# Side chains at the interface of a nanobody and a MoaB/Mog protein

The starting design is a 122-residue nanobody modelled against a MoaB/Mog domain-containing protein, with its CDR loops lying across the target's strands and a helical surface.

Target: MDALSGVVVVASTRAAAGTYQDETGPILIEFLAELGIEAQAVVVPDGELVGTAIRTAADIGIDVILTTGGTGLTPTDLTPEFTRPLLHREIPGIAEALRAIGIAKGIPSAMLSRGVAGQIGRTLVINLPGSPGGVRDAIAVLRPVLEHALAQVAGGDHPRTP

Starting design: EVQLVESGGGLVQPGGSLTLSCAASGFTFRMYNMAWYRQAPGKKRELVAGININGGTDYADSVKGRFTISRDNAKNSVYLQMNSLRAEDTAVYYCAAAGFFDSFSEGNIKYWGQGTLVTVSS

Predicted starting complex, target first:
């Protein structure tokens, strides 16, 4: 049985420059570990390097990529613009559910998130909020979806490595 | 448990050759840039050679042309071929792993091996 692999891309110019301690990467690494997914975090500045990190991870066969940050309305919030062109298929229901949980919790600004989700081949890519609270809310939404995807990969027509 | 296990160290005469091996387990090897570091007595640990996930290599100036790093993803192993050894190459050599998007600098190393001693002496 091959372990599933993950990458967490932290989009934060301040964290990449060392002027801010990233709090969301560790939360997401722990979440993926709870699902049996070995993951690495990378911290990159907002913009093009987010797309480079996603492409590189997909090219080496990573099963799930979670990004955190860069989904709001500021001029440097560009994560969706560097994610969407890479997607072979968009999965709008994931992004809709992520916005919906914030609204349901009385945070109407959640509807301003421009995050997307989709596939690059067999790699699942999901944009997440940049705050620890937003990430924890996202985890509650994602856990049953990712568990289902893992179960399908493990139980479907996909061969197991001998 | 992550393990990086070095082997192949020993005593060799100046001008001789050794091949160091590092066997990795407990992590997905293909997702890591791999490196060899060394530490001579009384000196800081220094990068000797690195090899990224795409096969690109980097070498310290002091070993260029004499040392060759390679990796075998099927065997979860990284190697250092050391030729034309000199007394100043005497050190403990460490296998090291960095993330796929990280440089080989010491602050980026996620996992270290225990080290293998290379002694170059007449």
């Amino acid at each position: 049985m091959d372990a599933l692999s993950g990458v967490v891309v932290v989009a934060s110019t301040r964290a990449a420059a060392g002027t801010y301690q990233d709090e969301t990467g560790p939360i997401l690494i722990e979440f993926l570990a709870e699902l049996g997914i070995e993951a690495q975090a990378v911290v990159v500045p907002d913009g093009e390097l987010v797309g480079t990190a996603i492409r590189t991870a997909a090219d080496i066969g990573i099963d799930v990529i979670l990004t955190t940050g860069g989904t709001g309305l500021t001029p440097t919030d560009l994560t969706p613009e560097f994610t969407r062109p890479l997607l072979h298929r968009e999965i709008p229901g994931i992004a809709e559910a992520l916005r919906a949980i914030g609204i349901a919790k009385g945070i109407p600004s959640a509807m301003l998130s421009r995050g997307v989700a989709g596939q690059i081949g067999r790699t699942l890519v999901i944009n997440l909020p940049g705050s620890p609270g937003g990430v924890r809310d996202a985890i509650a939404v994602l856990r049953p979806v990712l568990e289902h995807a893992l179960a399908q990969v493990a139980g479907g027509d996909h061969p197991r490595t001998p | 448990e992550v393990q990086l296990v070095e082997s192949g160290g020993g005593l060799v005469q100046p001008g001789g050759s050794l091949t160091l091996s590092c066997a990795a387990s407990g992590f997905t090897f293909r997702m890591y840039n791999m490196a060899w570091y060394r530490q001579a007595p009384g000196k800081k640990r220094e990068l000797v050679a690195g090899i990224n996930i795409n096969g690109g290599t980097d070498y310290a100036d002091s070993v260029k042309g004499r040392f060759t790093i390679s990796r075998d993803n099927a065997k979860n192993s990284v190697y250092l071929q050391m030729n034309s050894l000199r007394a100043e190459d005497t050190a403990v050599y460490y296998c090291a792993a960095a993330g796929f998007f990280d440089s080989f600098s010491e602050g980026n190393i996620k996992y270290w091996g225990q080290g293998t001693l290379v002694t170059v002496s007449s």

Numbering runs sequentially along each chain, without an antibody scheme. In CDR1, Thr28 hydrogen-bonds to target Glu38 and Arg30 to the backbone of target Ile60, while Met31 and Tyr32 rest against target Gln40. In CDR2, Ile53 leans on target Ile60. In CDR3, Phe100 and Phe101 cover a largely nonpolar patch that includes target Val7, Val42, Ala53 and Ala57.

Every structure and outcome here is a computed prediction, with no laboratory measurement behind it.

## Ile53 to Val and Gly99 to Asp

Is this pair of replacements harmful or helpful to the complex?

Result: Helpful, by prediction, and both are carried forward. Val53 still reaches target Ile60, and Asp99 in CDR3 settles against target Gln40, which glycine only grazed. Binder Tyr32 leaves that glutamine to hydrogen-bond with target Glu38. Either replacement could be responsible.

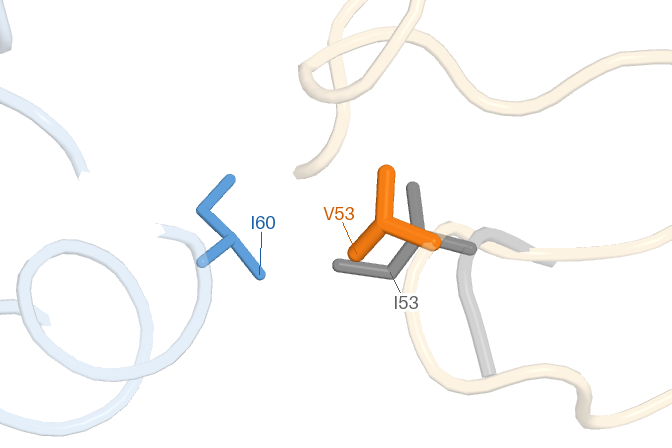
Ile53 to Val beside target Ile60, with the old side chain gray, the new one orange and the target blue. Dashes in these pictures mark polar contacts in a single prediction; some don't hold up in repeat predictions, and the text doesn't count them.

## Met31 to Thr and Tyr32 to Asp

Is binding impaired by these CDR1 replacements?

Result: Yes, predicted binding is severely impaired. Met31 lay against target Glu38, Ala39, Gln40 and Ile62, and this candidate cannot be placed reliably. Threonine may be too short for that surface, and aspartate may repel the glutamate that Tyr32 bonded.

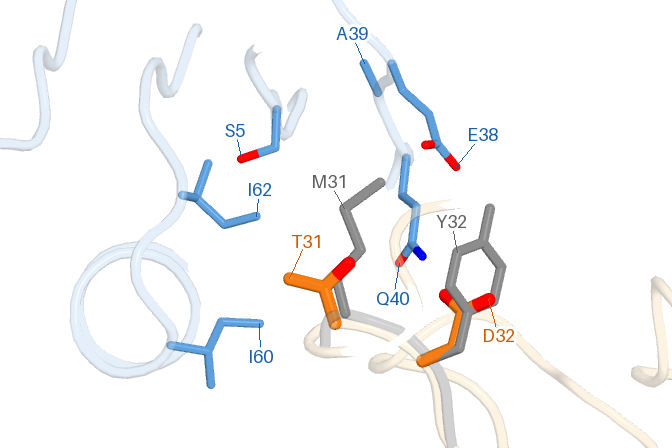
Met31 to Thr and Tyr32 to Asp, laid onto the earlier pose near target Glu38, Gln40 and Ile62.

## Arg30 to Lys

Is the lysine candidate a poorer binder than the best design so far?

Result: No, it is predicted to be equivalent, and arginine stays. Lysine keeps the hydrogen bond to the backbone of target Gly61, in a loop, but loses those to target Ser5 and Ile60, which therefore seem dispensable.

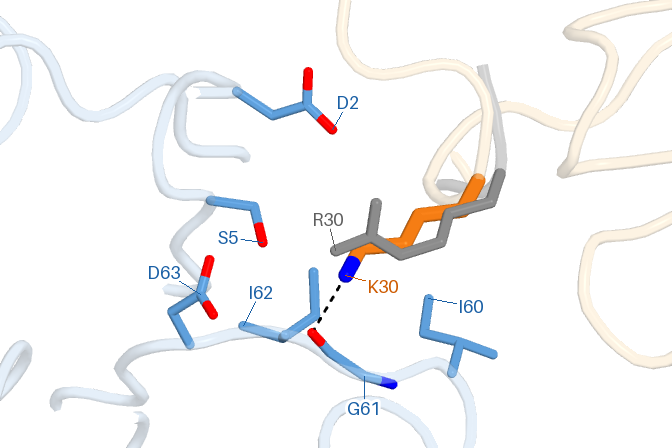
Arg30 to Lys near target Ser5, Ile60 and Gly61.

## Asp99 to Asn and Phe101 to Met

Can you tell whether these CDR3 replacements damage the interface?

Result: Binding is expected to hold, though neither is kept. Asn99 only brushes target Gln40, and binder Phe100 loses its backbone hydrogen bond there. Met101 touches target Val42 and Ala53 as the ring did, suggesting that a flexible nonpolar chain can serve.

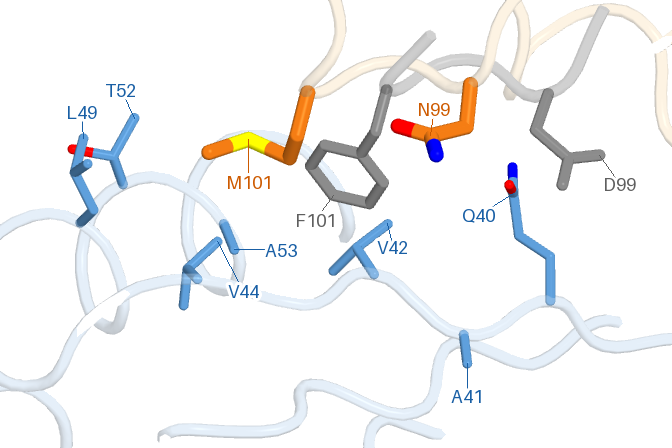
Asp99 to Asn and Phe101 to Met near target Gln40, Val42 and Ala53.

## Asp99 to Ser

Were the binder to carry serine here, how would it fare?

Result: Worse in the prediction, so aspartate stays. Serine hydrogen-bonds to target Gln40, but binder Phe100 loses its backbone bond to that residue and binder Tyr32 its bond to target Glu38. The previous candidate tolerated those same losses, so they do not fully explain the decline.

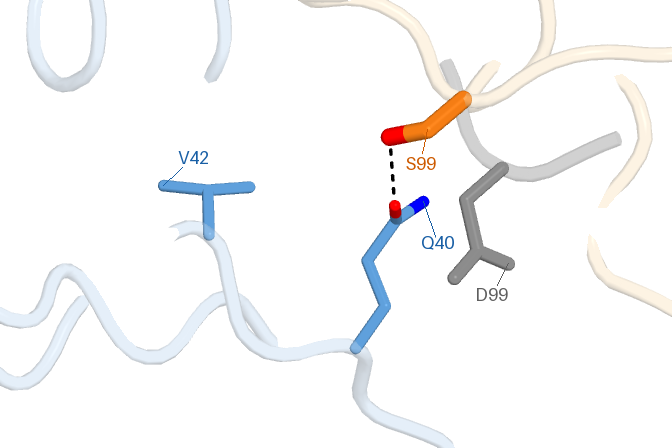
Asp99 to Ser beside target Gln40 and Val42.

## Asn54 to Arg

Does this CDR2 replacement leave binding intact?

Result: Yes, and predicted binding improves, so Arg54 is kept. Asparagine hardly reached target Ile60. Arginine extends to the target's helix, hydrogen-bonding to Thr56 and forming a salt bridge with Asp59. Its length and positive charge plausibly account for the gain.

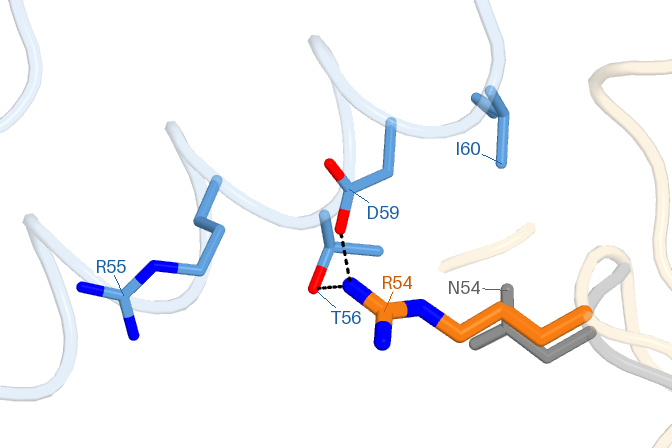
Asn54 to Arg near target Thr56, Asp59 and Ile60.

## Arg30 to Lys, with Arg54 present

Is lysine harmful or helpful in this new setting?

Result: Neither; it is computed to be roughly neutral, and Arg30 remains. Again only the bond to the backbone of target Gly61 survives, at no apparent cost.

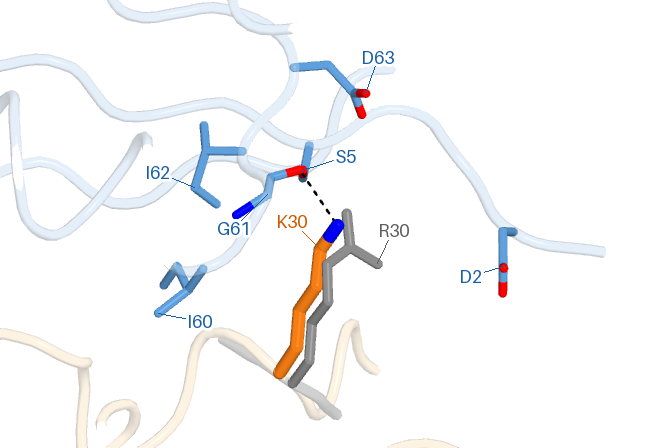
Arg30 to Lys beside target Ser5, Gly61 and Asp63.

## Phe100 to Met

Is binding impaired by giving up this CDR3 ring?

Result: Not at all; predicted binding is enhanced, and Met100 is carried forward. It retains the backbone bond to target Gln40 and nestles against target Thr56, Ala57 and Ile60, giving up target Val7. Binder Phe101 gains contact with target Thr56, and binder Arg30 a salt bridge with target Asp63. A flexible chain may let the loops seat more comfortably.

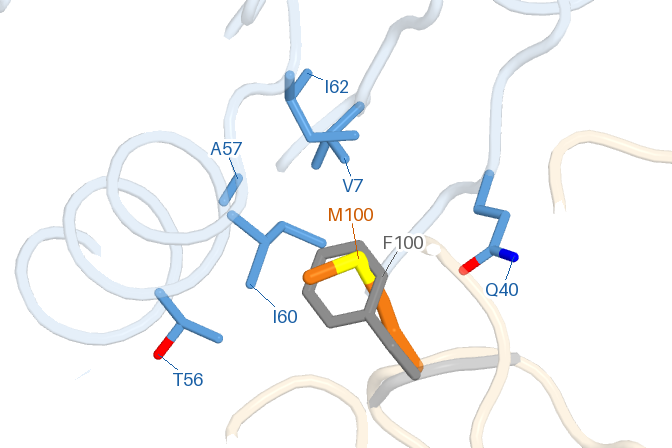
Phe100 to Met among target Val7, Gln40, Thr56, Ala57 and Ile60.

## Met100 to Asp

Is the aspartate candidate a poorer binder than the best design so far?

Result: Yes, it is predicted to be far poorer. No dependable arrangement of the complex emerges. Burying a charge where methionine met target Ala57 and Ile60 would probably be costly.

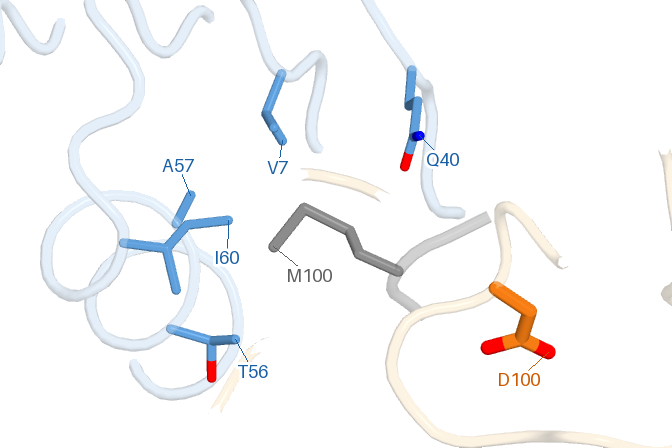
Met100 to Asp, laid onto the earlier pose near target Thr56, Ala57 and Ile60.

## Met100 to Thr and Phe101 to Val

Would you say these replacements damage the interface?

Result: Yes, modelled binding suffers greatly. The binder's position becomes uncertain. Short, branched side chains probably cannot span the patch from target Val7 and Val42 to the helix, though the two effects cannot be separated.

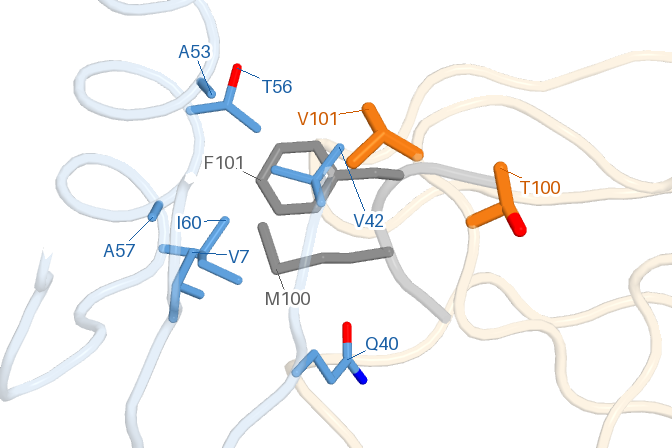
Met100 to Thr and Phe101 to Val, laid onto the earlier pose near target Val7, Val42 and Thr56.

## Arg30 to Lys and Asn52 to Asp

Were the binder to carry both, how would it fare?

Result: Better, by prediction, and both are kept. Lys30 bonds only to target Gly61, giving up arginine's other partners, including target Asp63. Binder position 52, in CDR2, makes no lasting contact before or after, but nearby Arg54 regains a hydrogen bond to target Thr56 that had lapsed. Since lysine alone was neutral in earlier settings, Asp52 may help indirectly, although it is never tested alone.

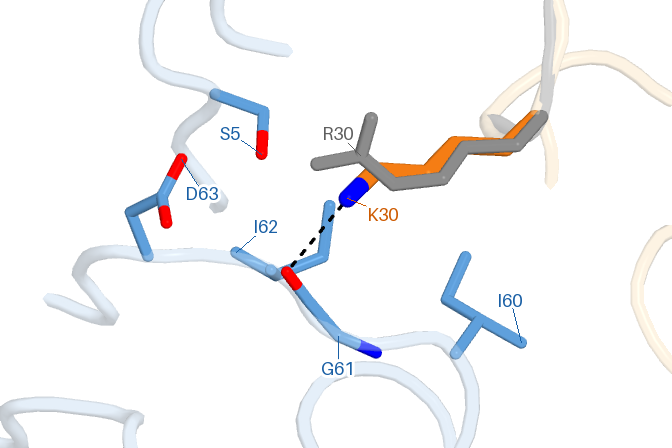
Arg30 to Lys near target Ser5, Gly61 and Asp63.

## Asp99 to His

Does histidine here leave binding intact?

Result: Yes, predicted binding is essentially untouched, and Asp99 stays. Aspartate by now both touches and hydrogen-bonds to target Gln40. Histidine keeps only the contact, suggesting that neither the bond nor the negative charge is essential.

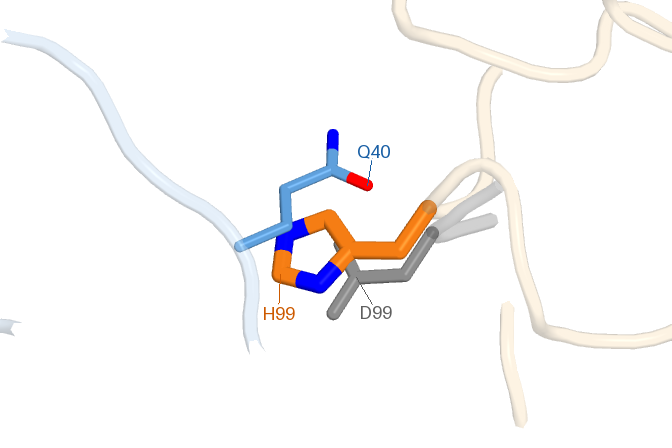
Asp99 to His beside target Gln40.

## Val53 to Met and Phe101 to Met

Are these methionines harmful or helpful to the complex?

Result: Very harmful, by prediction. The candidate has no trustworthy placement. Met101 was tolerated in an earlier pairing, so suspicion falls on binder Met53, which may crowd target Ile60. The combination could also be at fault.

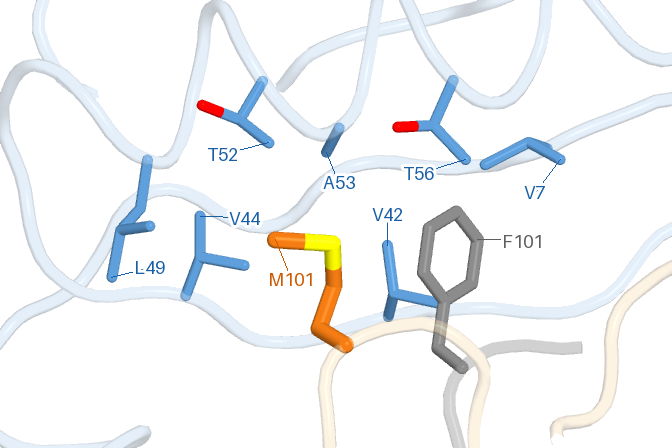
Phe101 to Met near target Val7, Val42, Ala53 and Thr56.

## Met31 to Leu and Val53 to Thr

Is binding impaired by these replacements of similar size?

Result: Yes, predicted binding is heavily impaired. The complex is too uncertain to read new contacts from. Branched leucine may fit poorly along target Glu38 to Gln40, or threonine may press a polar hydroxyl against target Ile60.

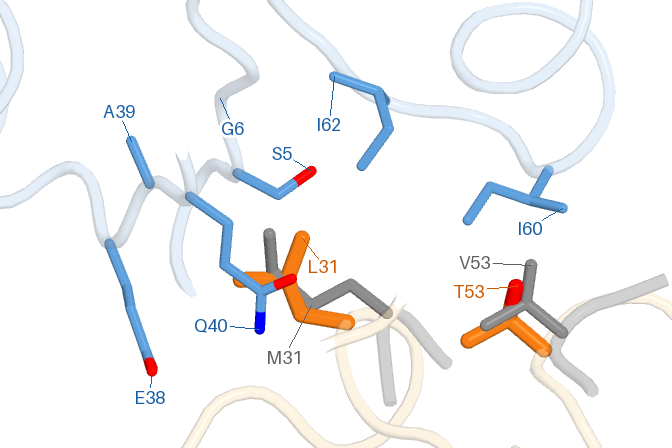
Met31 to Leu and Val53 to Thr near target Glu38, Gln40, Ile60 and Ile62.

## Phe27 to Arg and Asp99 to Thr

Is this candidate a poorer binder than the best design so far?

Result: Yes, it is predicted to be poorer and is set aside. In CDR1, Phe27 skimmed target Glu38, whereas Arg27 rests on target Ala3. Thr99 touches target Gln40 without the hydrogen bond, and binder Arg54 and Phe101 both lose hold of target Thr56. That retreat from the helix may explain the decline.

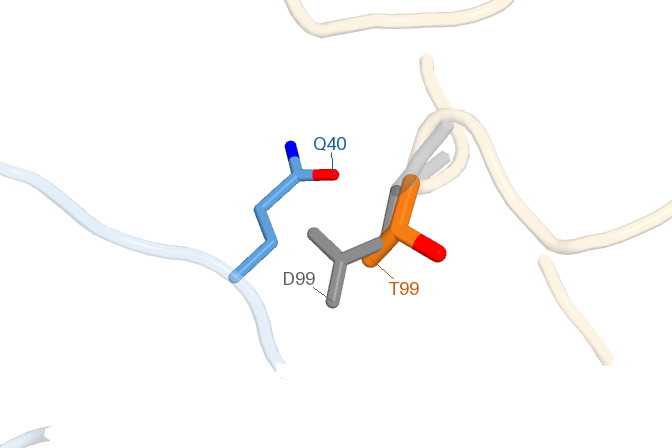
Asp99 to Thr beside target Gln40.

## What this target wants from a binder

The best design overall is predicted to bind far better than the start. It carries Arg30 to Lys, Asn52 to Asp, Ile53 to Val, Asn54 to Arg, Gly99 to Asp and Phe100 to Met.

Final design: EVQLVESGGGLVQPGGSLTLSCAASGFTFKMYNMAWYRQAPGKKRELVAGIDVRGGTDYADSVKGRFTISRDNAKNSVYLQMNSLRAEDTAVYYCAAADMFDSFSEGNIKYWGQGTLVTVSS

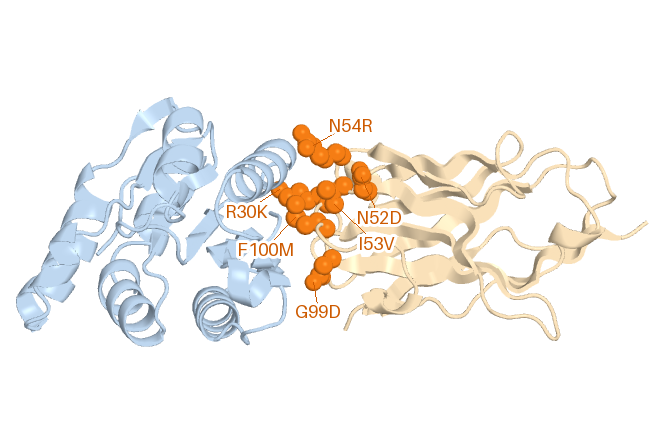
The final complex, with the target pale blue, the binder pale orange and side chains that differ from the start as orange spheres.

The predictions favor sizeable nonpolar side chains at binder positions 100 and 101, best as methionine and phenylalanine, covering the patch between the target's strands and helix. In CDR2 they favor valine at 53 against target Ile60 and arginine at 54 reaching target Thr56 and Asp59, perhaps supported by aspartate at 52.

Along the target's strand, binder Thr28 and Tyr32 hydrogen-bond to target Glu38, while binder Met31 and Met100 make backbone bonds to target Gln40. Binder position 30 accepts lysine or arginine, and 99 accepts aspartate or histidine but does less well with serine.

The predictions argue against aspartate at 100 and against shortening 100 and 101 together. They also advise care with binder Met31, Tyr32 and Val53, since every candidate replacing any of them fares far worse, although that evidence comes only from paired replacements.